# Side-chain changes in a minibinder against a YhaV family toxin

The target is a type II toxin-antitoxin system YhaV family toxin from a Gemmatimonadota bacterium.

Target sequence: MPRSRKPPPAPERNGWRLYAWTEFARQLAALRSEVEELRRRDPSTYERHPKTKLLAAVRRLILEVIPRDPGAEEFRQGSTLGPAHRHWFRAKFSQRFRLFYRFHSARKIIIYTWMNDESTLRKHGSKRDPYSLFRTMIERGTPPSDFDDLLRQSGSLNLPD

Starting binder sequence: MRRLTREERASARSNLEFWREQAEQFARDLASGRLSRGQRRKHEQARAENLRYVRKYERKLAR

Predicted starting complex, target first:
Amino acid sequence: MPRSRKPPPAPERNGWRLYAWTEFARQLAALRSEVEELRRRDPSTYERHPKTKLLAAVRRLILEVIPRDPGAEEFRQGSTLGPAHRHWFRAKFSQRFRLFYRFHSARKIIIYTWMNDESTLRKHGSKRDPYSLFRTMIERGTPPSDFDDLLRQSGSLNLPD
Amino acid sequence: MRRLTREERASARSNLEFWREQAEQFARDLASGRLSRGQRRKHEQARAENLRYVRKYERKLAR
């Protein structure tokens, strides 16, 4: 009997292999499921829904925009996460969203780790700063700071059409 | 080198379109008249930043 399942290889864009840390994979799967449900319920209008537009923006960003040059100026956060965390990059998109990632130039690997979402922006206090939230996560070791540990907690980016 | 490969040109176009869309989002909010003075300043800075990226990719495509 043929083997029926093996994880698809990481997609490659502009020479970069693309991975998702477990939390980002969870976020992406949840967003995809939401859009699929919207599509099933109302195929004629779902494309206008904010979640559908968010998914489209995330797809373009992680598959096309970032892989062109993951170290580009537009993605550098400098010391915003603190001076010990300059190796983290992020893309600002759709006004209030931030998507955080790391990359390894010699190995040509990008690992997408976390993005804030609507619930993050709308928690009590309503002034939750995505950088403060992600810094707290990093300082707890989740995601891990070591690139190989991060990669071990990551899978191939899975974003079928 | 002044010439882009086919792949480099396609990538520059994709980035140009993305940053144009981002800048347009801020432009719409600025035109709404509903922003506070502080929100307006942040939006103006963000739009200017995005337009800098637009110009970067326009220059690449002009080569």

All structures and outcomes are computational predictions, and none has been checked by experiment.

## 1. F26Y and Q39A

In helix 1 of the binder, F26 rests against target Q95, while Q39 in helix 2 has no lasting target contact. Together, F26Y and Q39A are computed to be favorable, and both are kept. Y26 preserves the packing and adds a hydrogen bond to the backbone of target Q95. The new hydroxyl plausibly helps, although neither change is tested alone.

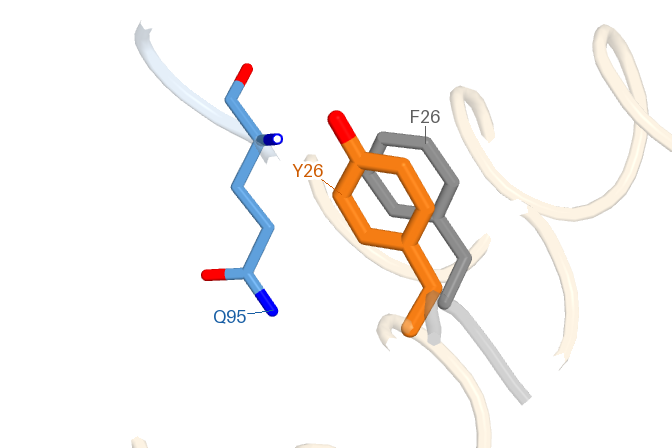
F26Y beside target Q95, with the old side chain in gray, the new one in orange and the target in blue. Each close-up shows one of several predicted models, with close polar atoms joined by dashes; the text goes by what most predictions agree on, which may be fewer bonds.

## 2. F18Y

Binder F18 lies against target A57, R60, L61 and V65. F18Y is expected to reduce affinity relative to the best design so far and is dropped. The binder adopts a different pose, with Y18 against target R76, R86, H87 and F89. The original, largely nonpolar patch probably accommodates a hydroxyl poorly.

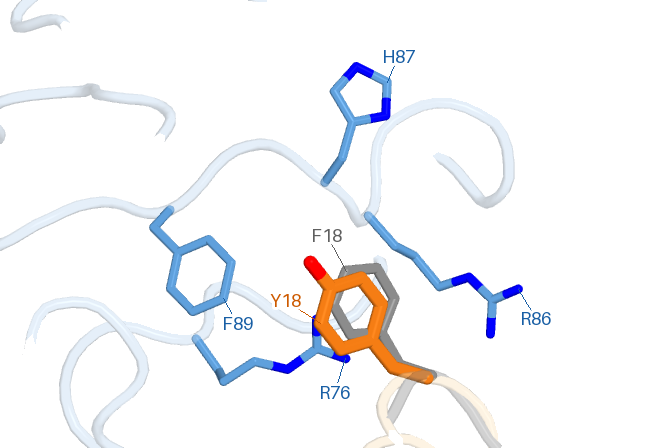
F18Y with target R76, R86, H87 and F89.

## 3. Q25E

Binder Q25 only grazes target S94 and Q95. Q25E is computed to be unfavorable, so glutamine stays. E25 makes the same marginal contacts, which leave the result unexplained.

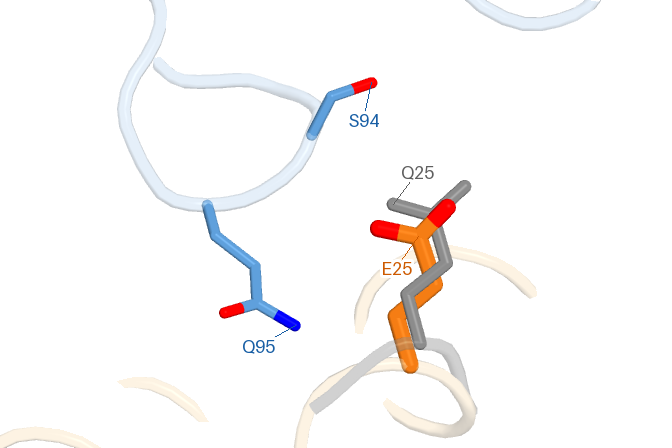
Q25E near target S94 and Q95.

## 4. N15E

Binder N15 sits against target V65. N15E is expected to reduce affinity sharply and is discarded. The mutant cannot be placed reliably on the target, perhaps because a carboxylate is costly to bury beside valine and near target E64 and E74.

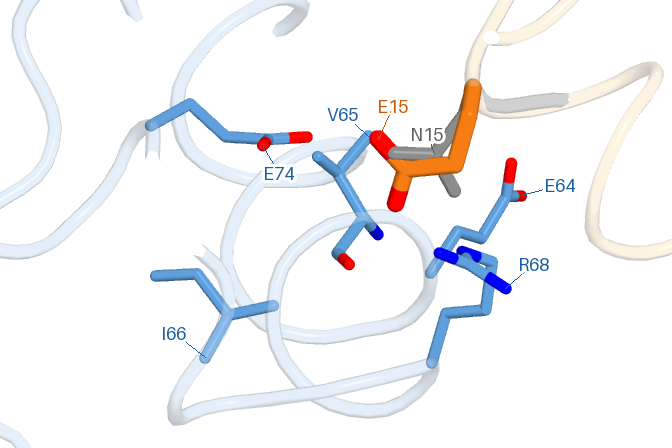
N15E with target E64, V65, I66, R68 and E74.

## 5. S11Y, S14Y, F18M and Q22N

Binder S11 touches target R68, S14 hydrogen-bonds to target R60 and E64, and F18 covers the patch around target L61. Binder Q22 meets target F93 and hydrogen-bonds to the S94 backbone. The four changes are computed to be strongly unfavorable, and none is kept. No dependable pose emerges. Crowding by the tyrosines or the shorter reach of asparagine could contribute, but the effects cannot be separated.

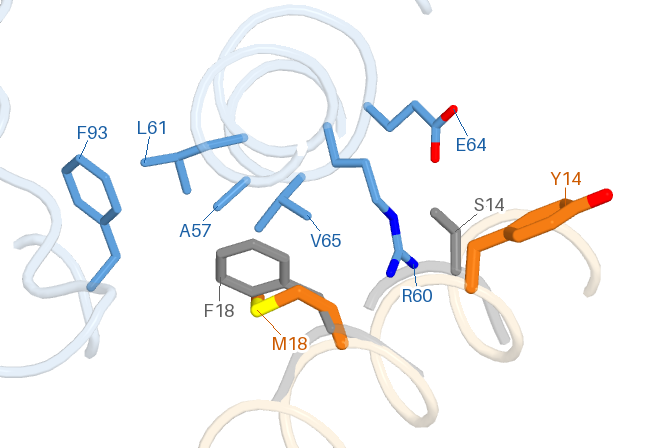
F18M and S14Y with target A57, R60, L61, E64, V65 and F93.

## 6. N15H, Q25N, D29E and Y53H

Binder N15 and Y53 contact target V65 and E74, respectively. Binder D29 hydrogen-bonds to target Q95, which Q25 only brushes. This mutant is expected to reduce affinity greatly and is set aside. Its placement is uncertain, so the contacts implicate no single change.

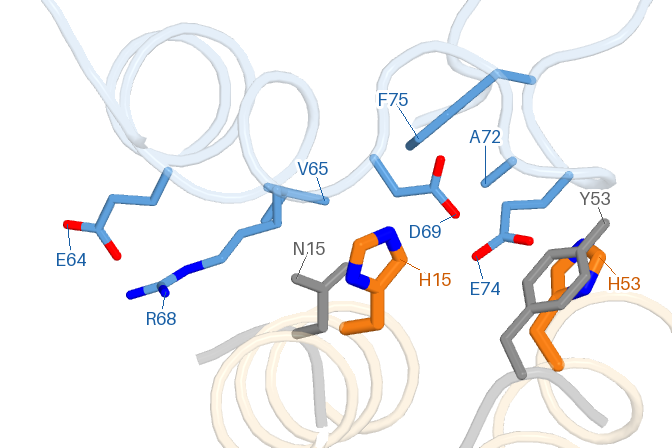
N15H and Y53H with target V65, R68, E74 and F75.

## 7. S14F

Binder S14 hydrogen-bonds to target E64 and, through its backbone, to target R60. S14F is computed to be highly unfavorable, and serine remains. No reliable complex is predicted. The ring removes a hydrogen-bonding hydroxyl and may be too large for the space.

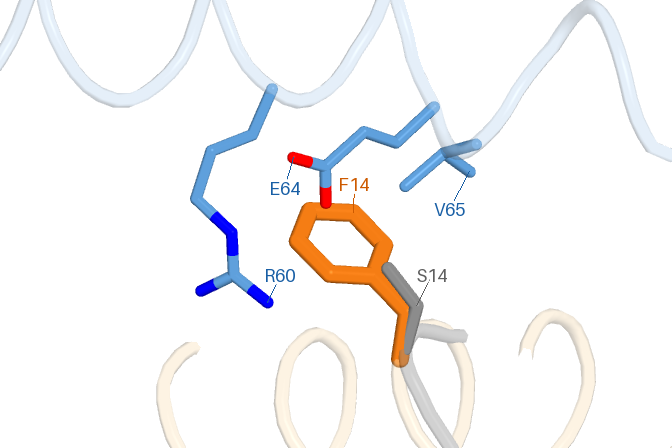
S14F with target R60, E64 and V65.

## 8. N15F, E21D, Q25E and H43V

Binder N15 contacts target V65, whereas E21 has no stable partner in the best design so far. Binder Q25 skims target S94 and Q95, and H43 skims Q95. The combination is expected to enhance affinity, and all four changes are carried forward.

F15 spreads across target V65, R68, D69, A72 and F75. D21 forms a salt bridge with target R60, V43 leans on target Q95, and E25 stays peripheral. Elsewhere, binder S14 loses its hydrogen bonds. The broad packing of F15 is a plausible contributor, but no mutant isolates it. Q25E, unfavorable alone, may simply be outweighed.

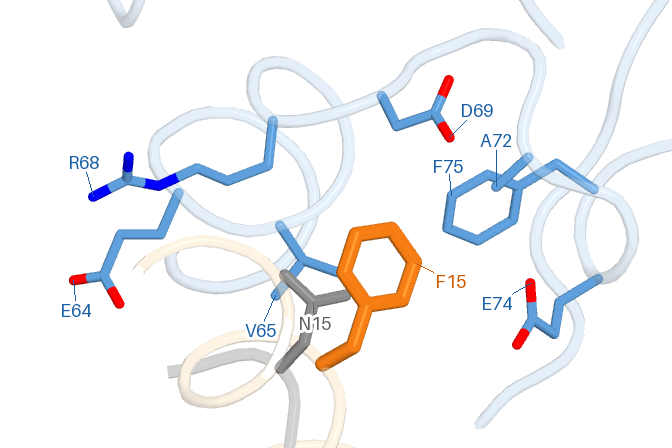
N15F with target V65, R68, D69, A72 and F75.

## 9. L16Y

Binder L16, in helix 1, makes no persistent contact with the target. L16Y is computed to be favorable and joins the best design so far. Y16 also lacks a steady partner, so interface contacts do not explain the gain.

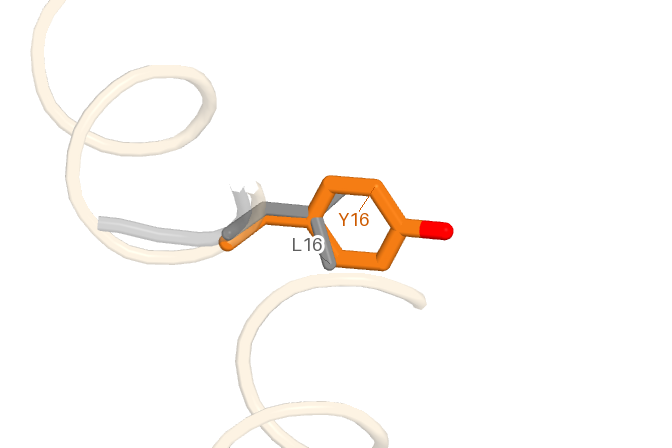
L16Y, with no target residue close enough to be drawn.

## 10. E7R, F15M, E17I and F18I

Binder E7 and E17 lightly touch target N14 and R60, respectively, while binder F15 and F18 cover the surface around target V65. These changes are expected to reduce affinity severely and are rejected. The mutant has no well-defined pose. Losing both aromatic rings is a likely cause, though the altered charges may also matter.

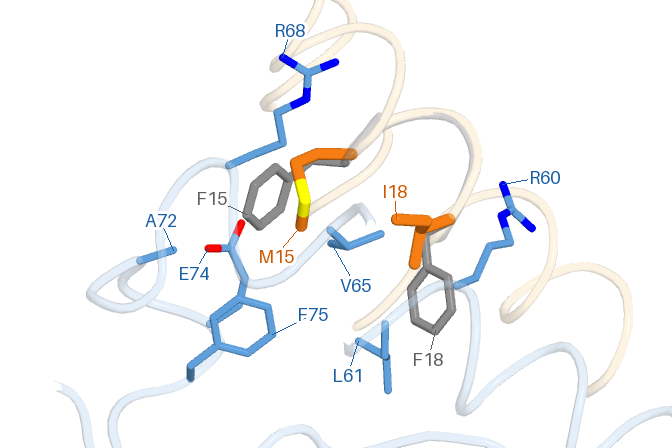
F18I and F15M with target R60, L61, V65, R68 and F75.

## 11. S14V

Binder S14 now makes only glancing contact with target V65 and R68. S14V is expected to enhance affinity and is retained. V14 packs against both residues, although binder F18 loses contact with target F93. With the serine's hydrogen bonds already gone, a compact nonpolar group probably fills the space at little cost. Phenylalanine may have been too bulky, but it was tested while those bonds were present.

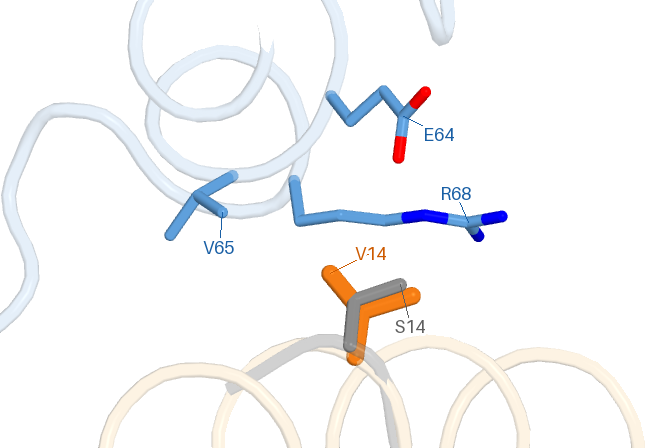
S14V with target E64, V65 and R68.

## 12. Q22D and E49D

Binder Q22 engages target F93 and the S94 backbone, and binder E49 forms a salt bridge with target K92. The double change is computed to be strongly unfavorable and is not adopted. Both aspartates keep these contacts, so no lost partner explains the result. Binder K42 now approaches target R96, suggesting charge repulsion, and a charge beside target F93 may also be costly.

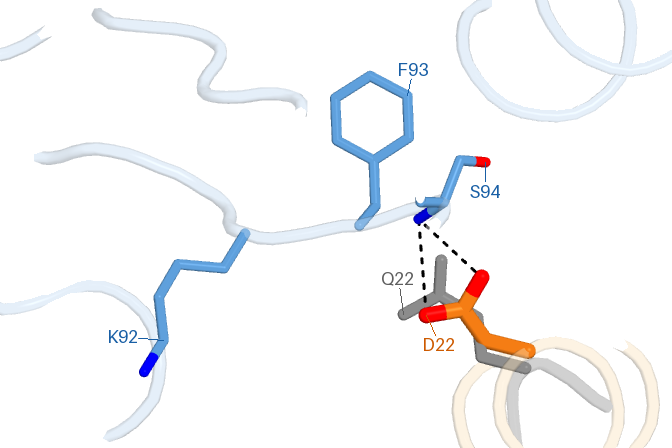
Q22D with target K92, F93 and S94.

## 13. S11G and Y26E

Binder S11 rests on target R68, and Y26 packs against target S94 and Q95 while hydrogen-bonding to their backbone. This mutant is expected to reduce affinity, leaving the best design so far unchanged. G11 scarcely reaches R68, and E26 retains only the packing against Q95. The lost hydrogen bonds and glycine's tendency to destabilize helices could each contribute.

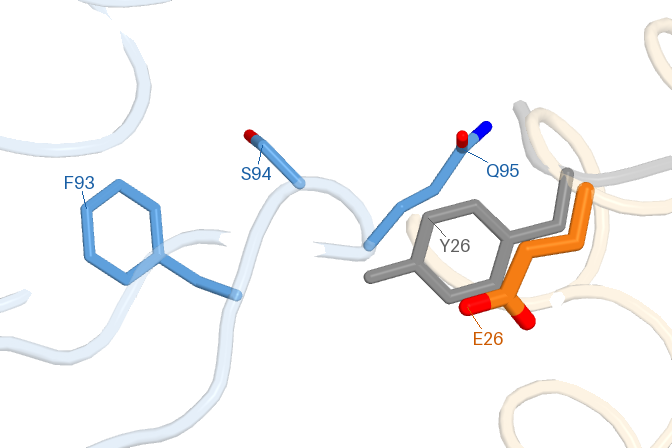
Y26E with target F93, S94 and Q95.

## 14. E49Y

Binder E49, in helix 2, pairs with the opposite charge of target K92. E49Y is computed to be very unfavorable, so glutamate stays. Y49 lies against target K92 and Q95 without a salt bridge, and binder Q22 loses its hydrogen bond to target S94. Binder R34 also nears the like charge of target R48. The ring appears to shift the binder while sacrificing a useful charge pair.

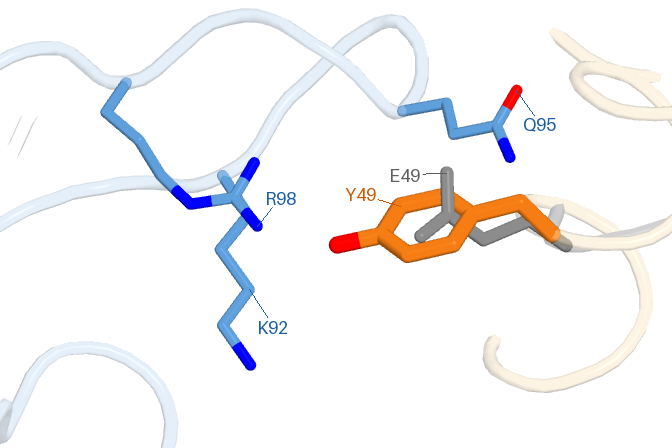
E49Y with target K92, Q95 and R98.

## 15. F15Y, Q22A, E49L and Y53R

Binder F15 covers the patch around target V65 and F75, while binder Q22, E49 and Y53 engage target S94, K92 and E74, respectively. The set is expected to reduce affinity greatly and is discarded. No trustworthy pose results. Removing the polar groups at binder positions 22 and 49 may contribute, as may adding a hydroxyl at 15.

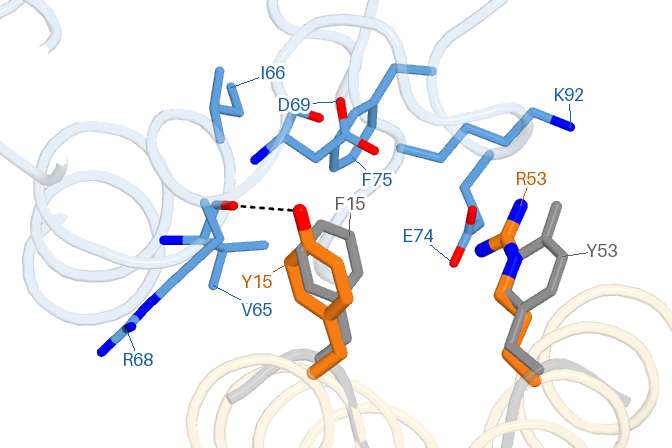
F15Y and Y53R with target V65, R68, E74, F75 and K92.

## 16. Y53L

Binder Y53 lies against target E74. Y53L is computed to be roughly neutral, and tyrosine is retained. L53 makes the same contact, and binder W19 gains a hydrogen bond to target E74. Packing at this position apparently does not require an aromatic ring.

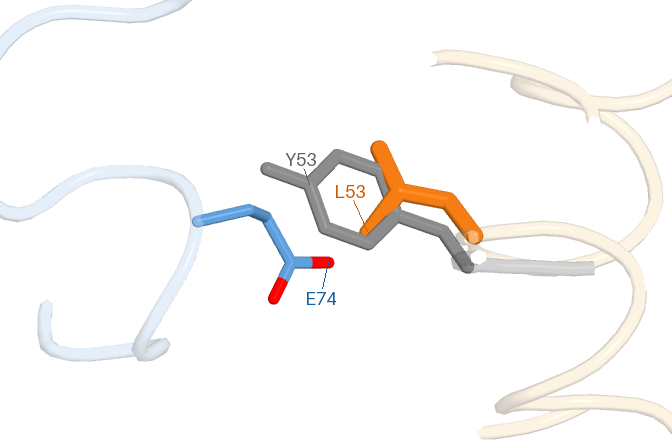
Y53L beside target E74.

## 17. W19R and K56E

Binder W19 rests against target E74 and F75, and K56 forms salt bridges with target E73 and E74. Together the changes are computed to be strongly unfavorable, and neither is kept. R19 pairs with target E74 and hydrogen-bonds to the K92 backbone, but E56 has no stable partner. The new polar contacts probably cannot replace the tryptophan's packing and the lysine's attraction to this acidic patch.

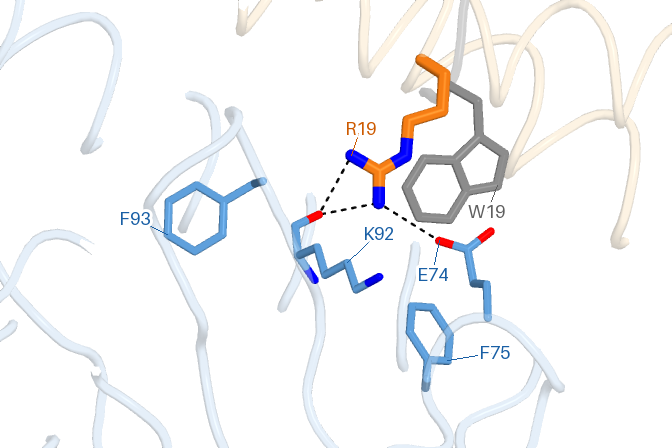
W19R with target E74, F75, K92 and F93.

## Final design and target preferences

The best design overall is mutant 11, which carries S14V, N15F, L16Y, E21D, Q25E, F26Y, Q39A and H43V. It is computed to be far more favorable than the starting binder, and its interface is predicted with confidence.

Final binder sequence: MRRLTREERASARVFYEFWRDQAEEYARDLASGRLSRGARRKVEQARAENLRYVRKYERKLAR

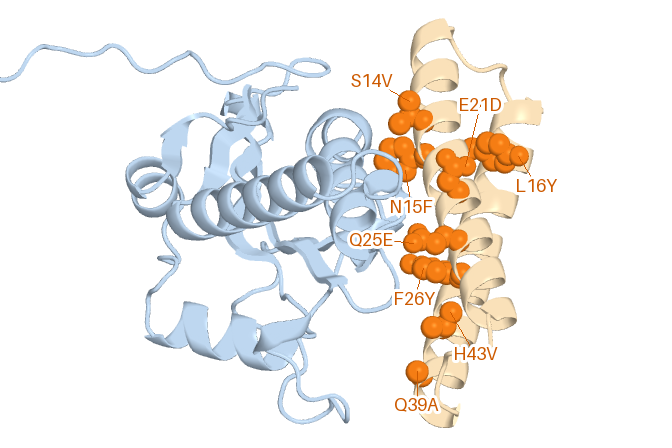
The final complex, with the target in pale blue, the binder in pale orange and side chains that differ from the start as orange spheres.

The predictions favor a nonpolar face on binder helix 1 against target L61, V65 and F75, made of a compact V14 and the aromatic F15, F18 and W19. Further along, binder Q22, Y26 and D29 supply hydrogen bonds to the target's S94–Q95 loop. Complementary charges surround this core: binder E7, D21 and E49 pair with target R68, R60 and K92, respectively, and binder K56 pairs with target E73 and E74. Binder position 53 accepts tyrosine or leucine.

Single changes in the binder argue against phenylalanine at 14, glutamate at 15 and tyrosine at 18 or 49. Glutamate at 25 is also disfavored alone, despite its place in the final design. The predictions further discourage acidic replacements at 22, 26 and 56 and the loss of W19, although that evidence comes only from combined changes.